Student: The target is the antirepressor protein Cro from Escherichia coli: MNDHVKKRVAGKFSQRELAMLMSTKQQSVSRWFNSKFPASRVLHLCQLMQWEVTPHELRPDIYPNPTDGLPCGNKCMSNESLAVNNDIHS

The starting nanobody, numbered sequentially along its chain, is: QVQLVESGGGLVQPGGSLRLSCAASRSISSAIMAGWYRQAPGKERESVASHYSIGKTRYADSVKGRFTISRDNAKNTVYLQMNSLKPEDTAVYYCTTVEYGSPSFSWGQGTQVTVSS

The two are predicted to dock like this:
């Protein structure tokens, strides 16, 4: 995990709090911070972080595009850029 | 995959109150987080409130002291109590839940809240 991402995560949760939320030991969380974050937990951490950290920032090898893994349910949309370009229809 | 349906929005005067509900399609007793987001016209989506299984809650500074998130596991429902509503609270409100061991991307359709005199 790069230092910029690590600082943002540590600003919201202690490693103990993350260990409890992710049902693991604090030693495992410490290892994740100092090495590659586990792929199976990327989306859970992003949701816990309220998407202030993206899947791309945690694992760019798995999520190569900046928007990969972002919330994409039926109500998830590329609302930030496309809405501006399409406003002329309303 | 859990499905979420928001309700309880509407038109309310400044200083008024609303209680939003988020009905889940299955048990939420194992959810490690429940959260509410909102998006106002022309603005980016923002986090409003989060309730974590460890007892921690987080609120946006703009709603602290006015909004309260809670959940009722027996009814599979997450609530957002909104008091002392202001025009700047006008937005579509969305809920989400996070389950351990299963990523959730589900958002509901949202519920419109309009605060206007």
């Amino acid at each position: 995990m790069n230092d910029h991402v690590k600082k943002r995560v540590a600003g919201k949760f202690s490693q103990r709090e993350l260990a409890m939320l992710m049902s693991t030991k604090q030693q495992s969380v410490s290892r994740w911070f100092n090495s590659k974050f586990p792929a199976s937990r990327v989306l859970h951490l992003c949701q816990l972080m309220q998407w202030e950290v993206t899947p791309h920032e945690l694992r760019p090898d798995i999520y190569p595009n900046p928007t990969d893994g972002l919330p994409c349910g039926n109500k998830c949309m590329s609302n930030e850029s496309l809405a501006v370009n399409n406003d002329i229809h309303s | 995959q859990v499905q979420l349906v928001e309700s309880g929005g509407g038109l309310v005067q400044p200083g008024g109150s609303l209680r939003l509900s988020c009905a889940a399609s299955r048990s939420i007793s194992s959810a490690i987080m429940a959260g509410w987001y909102r998006q106002a016209p022309g603005k980016e989506r923002e986090s409003v409130a989060s309730h974590y299984s460890i007892g921690k809650t987080r609120y946006a500074d703009s709603v602290k002291g006015r909004f309260t998130i809670s959940r009722d596991n027996a009814k599979n429902t997450v609530y957002l109590q909104m008091n002392s509503l202001k025009p700047e609270d006008t937005a579509v409100y969305y809920c989400t839940t996070v389950e351990y061991g299963s990523p959730s991307f589900s958002w509901g359709q949202g519920t419109q809240v309009t605060v206007s005199s």

Tutor: Every structure and binding outcome we discuss is a computational prediction, not a measurement.

Student: What does V to L at position 98 of the binder do?

Tutor: The predicted effect is neutral. In CDR3, both side chains rest against the target's Q47, so the extra carbon finds no new partner, though the binder moves a little. The starting design remains the parent, our reference for the next mutant.

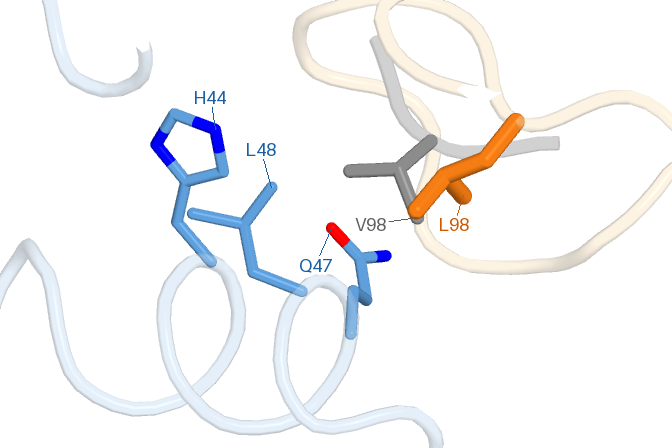
V to L at position 98 beside the target's H44, Q47 and L48, with the old side chain gray, the new one orange and target residues blue. Dashes in these pictures mark polar contacts in a single prediction; the description keeps to bonds found in a majority of the models.

Student: What about I to V at position 32 with R to L at position 58?

Tutor: The modelled interface improves, and this mutant becomes the parent. In CDR2, R58 puts a positive charge beside the target's positive K12; leucine keeps the contact without the repulsion. In CDR1, I32 leans on the target's L48, whereas valine only grazes L21, H44 and L48. Charge relief is a plausible cause, but the two substitutions cannot be separated.

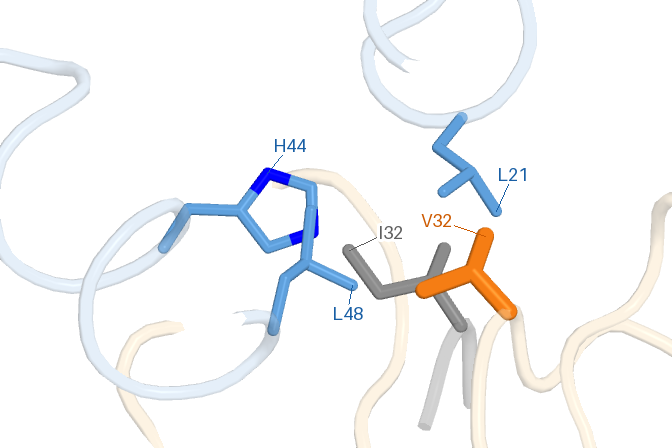
I to V at position 32, with the target's L21, H44 and L48.

Student: And S to L at position 104?

Tutor: This is predicted to boost binding, so it is carried forward. The CDR3 serine's backbone hydrogen bond to the target's Q47 gives way to a leucine contact with the target's P71, whose ring suits a nonpolar partner. The binder also adopts a different orientation, so the gain may not be purely local.

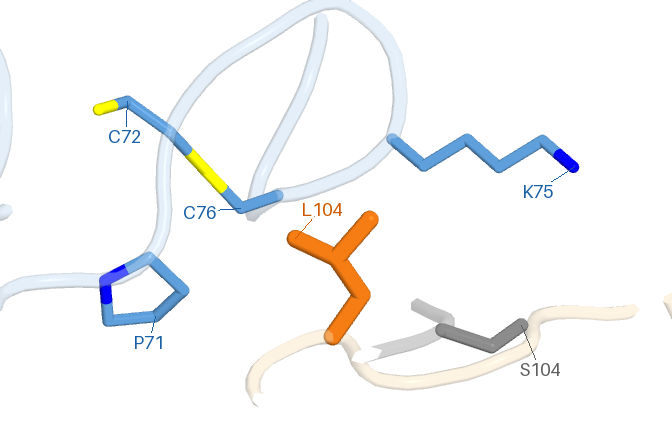
S to L at position 104, with the old binder overlaid on the new pose near the target's P71, C72, K75 and C76.

Student: Suppose we combine Y to F at position 52 with F to N at position 105.

Tutor: The predicted effect is strongly negative. Y52 in CDR2 lies against the target's F13, L21 and L48 and hydrogen-bonds to Q50 and the L48 backbone. Phenylalanine, lacking the hydroxyl, keeps only F13. In CDR3, F105 touches the target's Q50 and W51, while asparagine merely brushes I88. Either loss could be responsible.

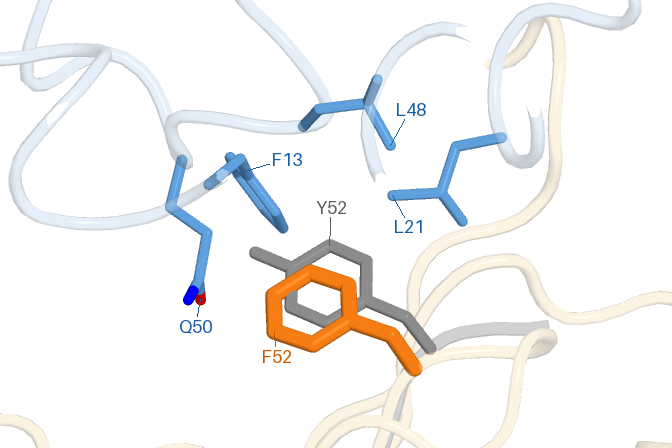
Y to F at position 52, with the target's F13, L21, L48 and Q50.

Student: How does L to W at position 58 fare?

Tutor: It is expected to be a weaker binder. Tryptophan keeps the contact with the target's K12 and reaches Q50, but the binder moves. Although its S47 and Y100 gain contacts, its Y37 and Y52 lose hydrogen bonds to Q50, and its E99 loses one to the target's Q47. The bulky ring may disturb the surrounding fit.

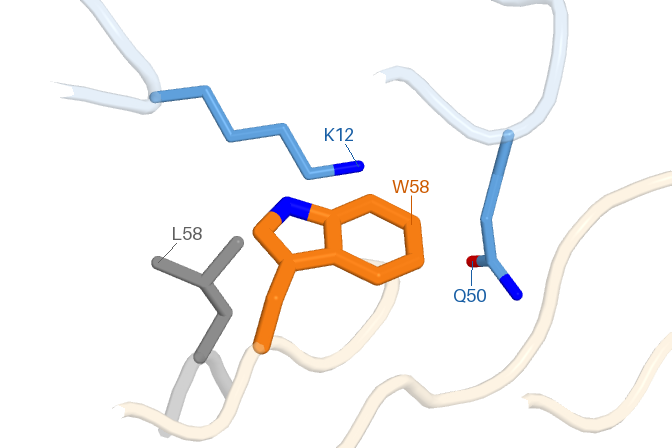
L to W at position 58, with the target's K12 and Q50.

Student: What happens with Y to G at position 100 and S to P at position 102?

Tutor: The predicted effect is positive, making this the new parent. In CDR3, Y100 touches the target's H44 and the S102 backbone hydrogen-bonds to Q47, yet neither replacement holds a lasting contact. As the binder resettles, its Y37, S50 and Y52 lose hydrogen bonds to the target's Q50. In exchange, its W36 backbone bonds to Q50, its R45 bonds to the target's W51 backbone, and its M33 meets the target's L48. Flexible glycine and rigid proline may reshape the loop, letting the framework sit better.

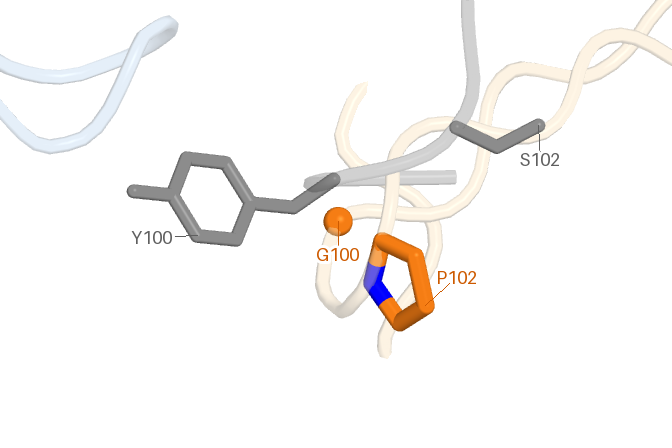
Y to G at position 100 and S to P at position 102, with the old binder overlaid on the new pose.

Student: What about Y to I at position 52?

Tutor: Predicted binding diminishes sharply. Tyrosine covers the target's F13, L21 and L48 and bonds to the L48 backbone; with isoleucine, the complex cannot be modelled reliably. Being hydrophobic is apparently not enough here, and the ring, the hydroxyl or both seem necessary.

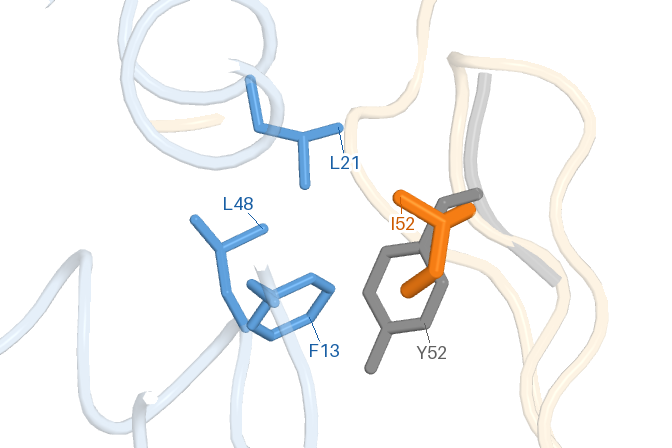
Y to I at position 52, overlaid on the parent's pose with the target's F13, L21 and L48.

Student: And G to R at position 35?

Tutor: The predicted effect is severely negative. This CDR1 glycine only skims the target's Q50, and the arginine mutant has no trustworthy placement on the target. There may be no room for a long, charged side chain.

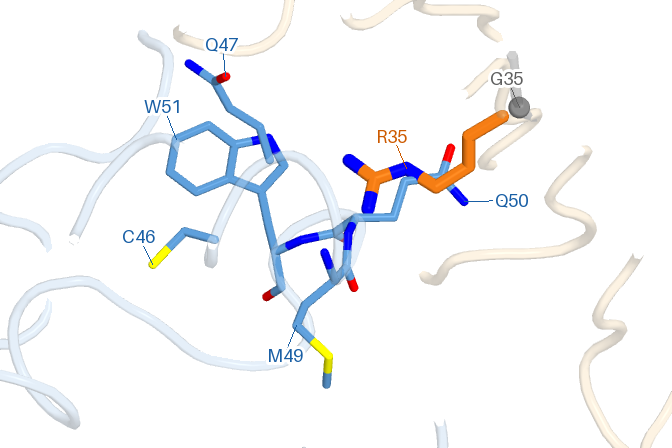
G to R at position 35, overlaid on the parent's pose with the target's C46, Q47, M49, Q50 and W51.

Student: What comes of L to D at position 58?

Tutor: The modelled interface deteriorates greatly. Aspartate turns the nonpolar contact with the target's K12 into a salt bridge, but the binder moves. Despite some new contacts, its W36 and R45 lose their hydrogen bonds and its E44 leaves the target's N79. One charge pair seems poor compensation, perhaps because aspartate must also shed water to form it.

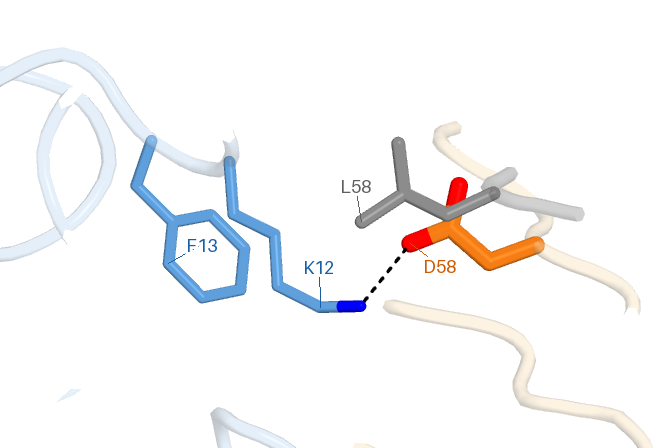
L to D at position 58, with the target's K12 and F13.

Student: How about G to D at position 35?

Tutor: We expect a much weaker binder. Like glycine, aspartate hardly reaches the target's Q50. The binder's S50 gains a hydrogen bond there, but its W36, R45 and S47 lose theirs to the target's Q50, W51 and E52, respectively. Even a short charged side chain appears to unsettle this stretch.

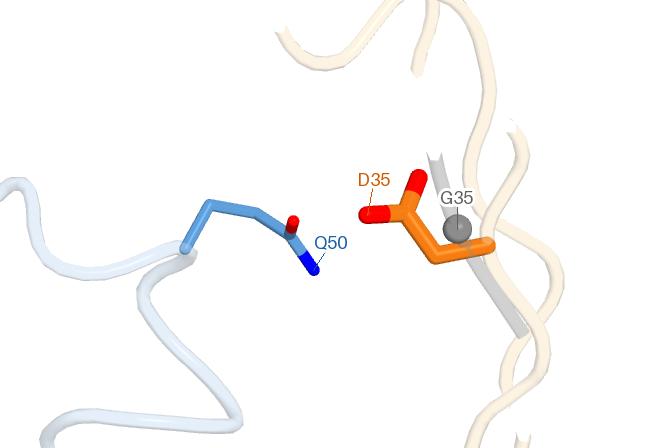
G to D at position 35, with the target's Q50.

Student: Now take M to R at position 33 with P to Y at position 103.

Tutor: Together they are predicted to diminish binding substantially. In CDR1, methionine touches the target's L48 and Q50; arginine hydrogen-bonds to Q50 but gives up L48. In CDR3, tyrosine keeps proline's contact with the target's H44 and adds a hydrogen bond. However, the binder's W36, E44 and R45 lose their framework contacts, which may outweigh both new bonds.

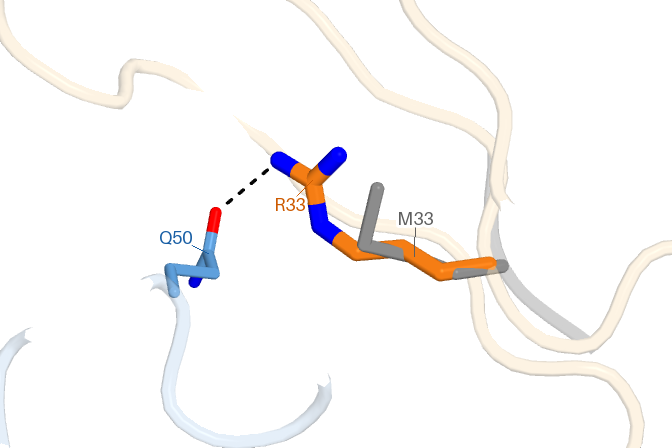
M to R at position 33, with the old binder overlaid on the new pose beside the target's Q50.

Student: What about L to Y at position 104 with F to H at position 105?

Tutor: The modelled interface deteriorates markedly. L104, by now only grazing the target's Q47, becomes a tyrosine resting on H44. F105 spans the target's Q47, W51 and P71, whereas histidine keeps only Q47, with a hydrogen bond. The same framework contacts disappear. A smaller, polar ring may suit W51 and P71 poorly, though the tyrosine could share the blame.

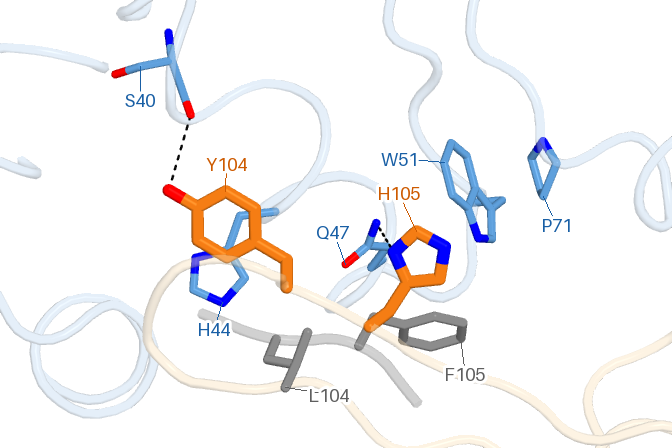
L to Y at position 104 and F to H at position 105, with the target's S40, H44, Q47, W51 and P71.

Student: And K to R at position 56 with F to G at position 105?

Tutor: The predicted effect is heavily negative. In CDR2, arginine preserves lysine's salt bridge with the target's E17 and its hydrogen bond to the K12 backbone, though it nestles less against E17. Glycine abandons the target's W51 and P71 and scarcely meets Q47, and the binder's S47 loses its hydrogen bonds. The missing ring is the likelier cause, but this is unproven.

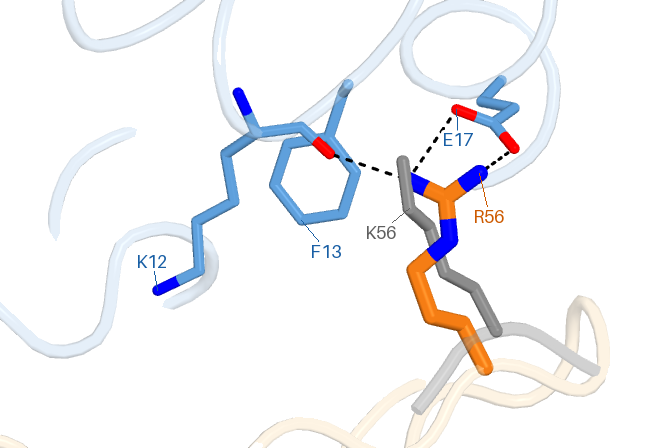
K to R at position 56, with the target's K12, F13 and E17.

Student: What does G to S at position 35 with F to L at position 105 give?

Tutor: A far weaker binder is expected. Serine, like glycine, has only slight contact with the target's Q50, and the binder's W36 backbone bond to it is lost. Leucine is nonpolar, but only brushes the target's Q47 and P71 and misses W51. Crowding at 35 and poor coverage at 105 could both contribute.

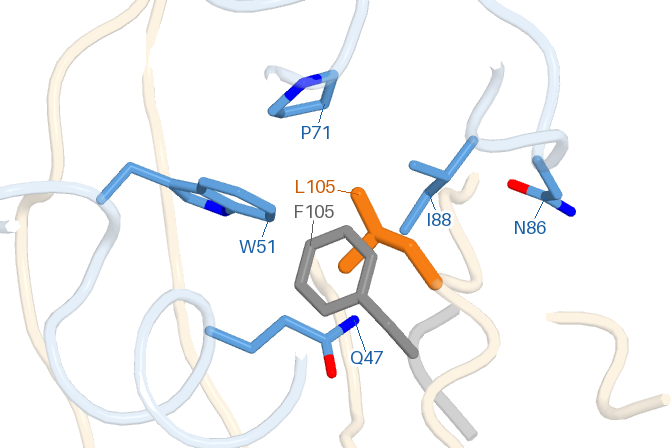
F to L at position 105, with the target's Q47, W51, P71, N86 and I88.

Student: How about L to Y at position 58 with V to I at position 98?

Tutor: The pair is predicted to diminish binding. Tyrosine keeps the contact with the target's K12 and adds a hydrogen bond to its backbone, while isoleucine extends from the target's Q47 to L48. Meanwhile, the binder's M33 loses L48 and Q50, and its W36 bond breaks. As with tryptophan, a ring at 58 may displace other contacts, though isoleucine could be involved too.

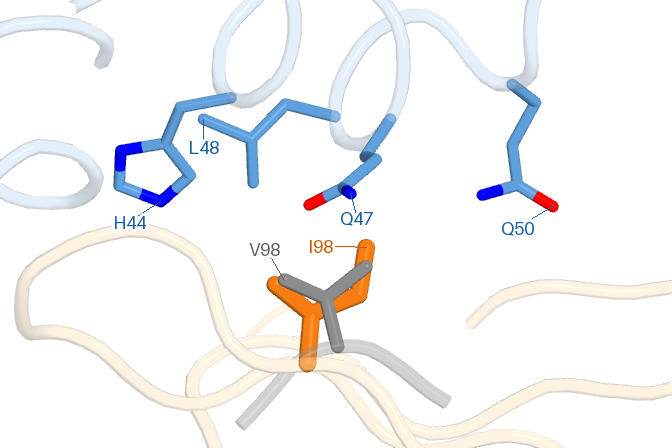
V to I at position 98, with the target's H44, Q47, L48 and Q50.

Student: What about Y to V at position 52 with I to T at position 54?

Tutor: The predicted effect is very negative, and no dependable arrangement of the complex emerges. In the parent, Y52 covers the target's F13, L21 and L48, and its CDR2 neighbor I54 covers E17, M20 and L21. Both replacements offer less nonpolar surface. Since replacing Y52 alone was already so damaging, this says little about threonine.

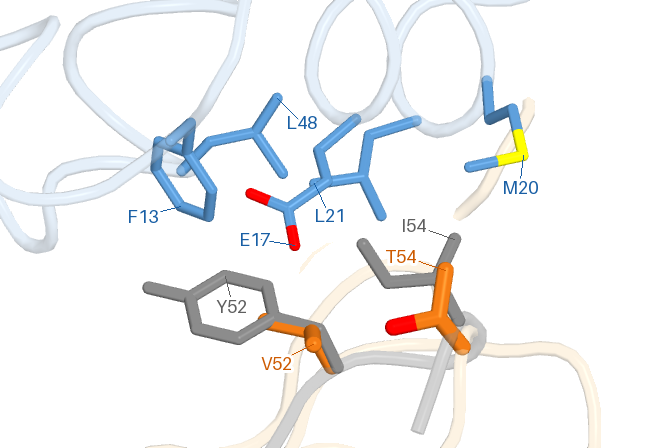
Y to V at position 52 and I to T at position 54, overlaid on the parent's pose with the target's F13, E17, M20, L21 and L48.

Student: And S to R at position 53 with F to G at position 105?

Tutor: The modelled interface deteriorates badly. In CDR2, serine skims the target's L21, and arginine makes only glancing contact with M20, L21 and S23. Glycine retains none of F105's contacts, and the binder's R45 and T96 lose hydrogen bonds to the target. Removing the ring is again the likely problem, although arginine's share is unknown.

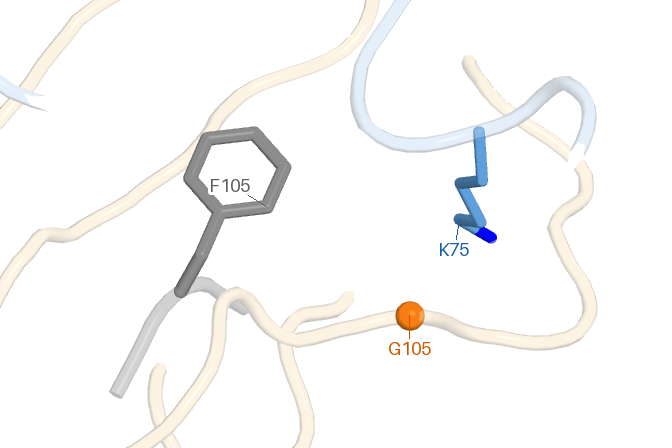
F to G at position 105, with the old binder overlaid on the new pose near the target's K75.

Student: Which design is best overall?

Tutor: The parent with V32, L58, G100, P102 and L104. It is expected to be a much stronger binder than the starting design, and its interface is modelled with confidence: QVQLVESGGGLVQPGGSLRLSCAASRSISSAVMAGWYRQAPGKERESVASHYSIGKTLYADSVKGRFTISRDNAKNTVYLQMNSLKPEDTAVYYCTTVEGGPPLFSWGQGTQVTVSS

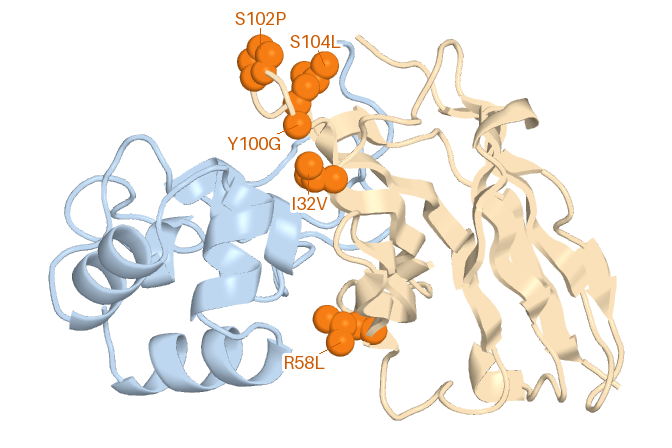
The final complex, with the target pale blue, the binder pale orange and side chains that differ from the start as orange spheres.

Student: So what does this target want from a binder?

Tutor: The predictions favor two aromatic anchors: Y52 on the target's F13, L21 and L48, and F105 on its Q47, W51 and P71, although F105 was only ever replaced alongside another substitution. Near Y52, they favor nonpolar I54 against the target's M20 and L21, positive K56 facing E17, and a moderate, uncharged leucine at 58 beside K12.

They also favor keeping the binder's W36, R45, S47 and T96 hydrogen-bonded to the target's stretch from Q50 to E52, with M33 on L48 and glycine at 35. In CDR3, the G100 and P102 pair seems to help through loop shape.

The predictions argue against charge or large rings at 58, a side chain at 35, and shrinking either aromatic anchor. In these models, a new hydrogen bond or salt bridge rarely pays when the framework loses its hold.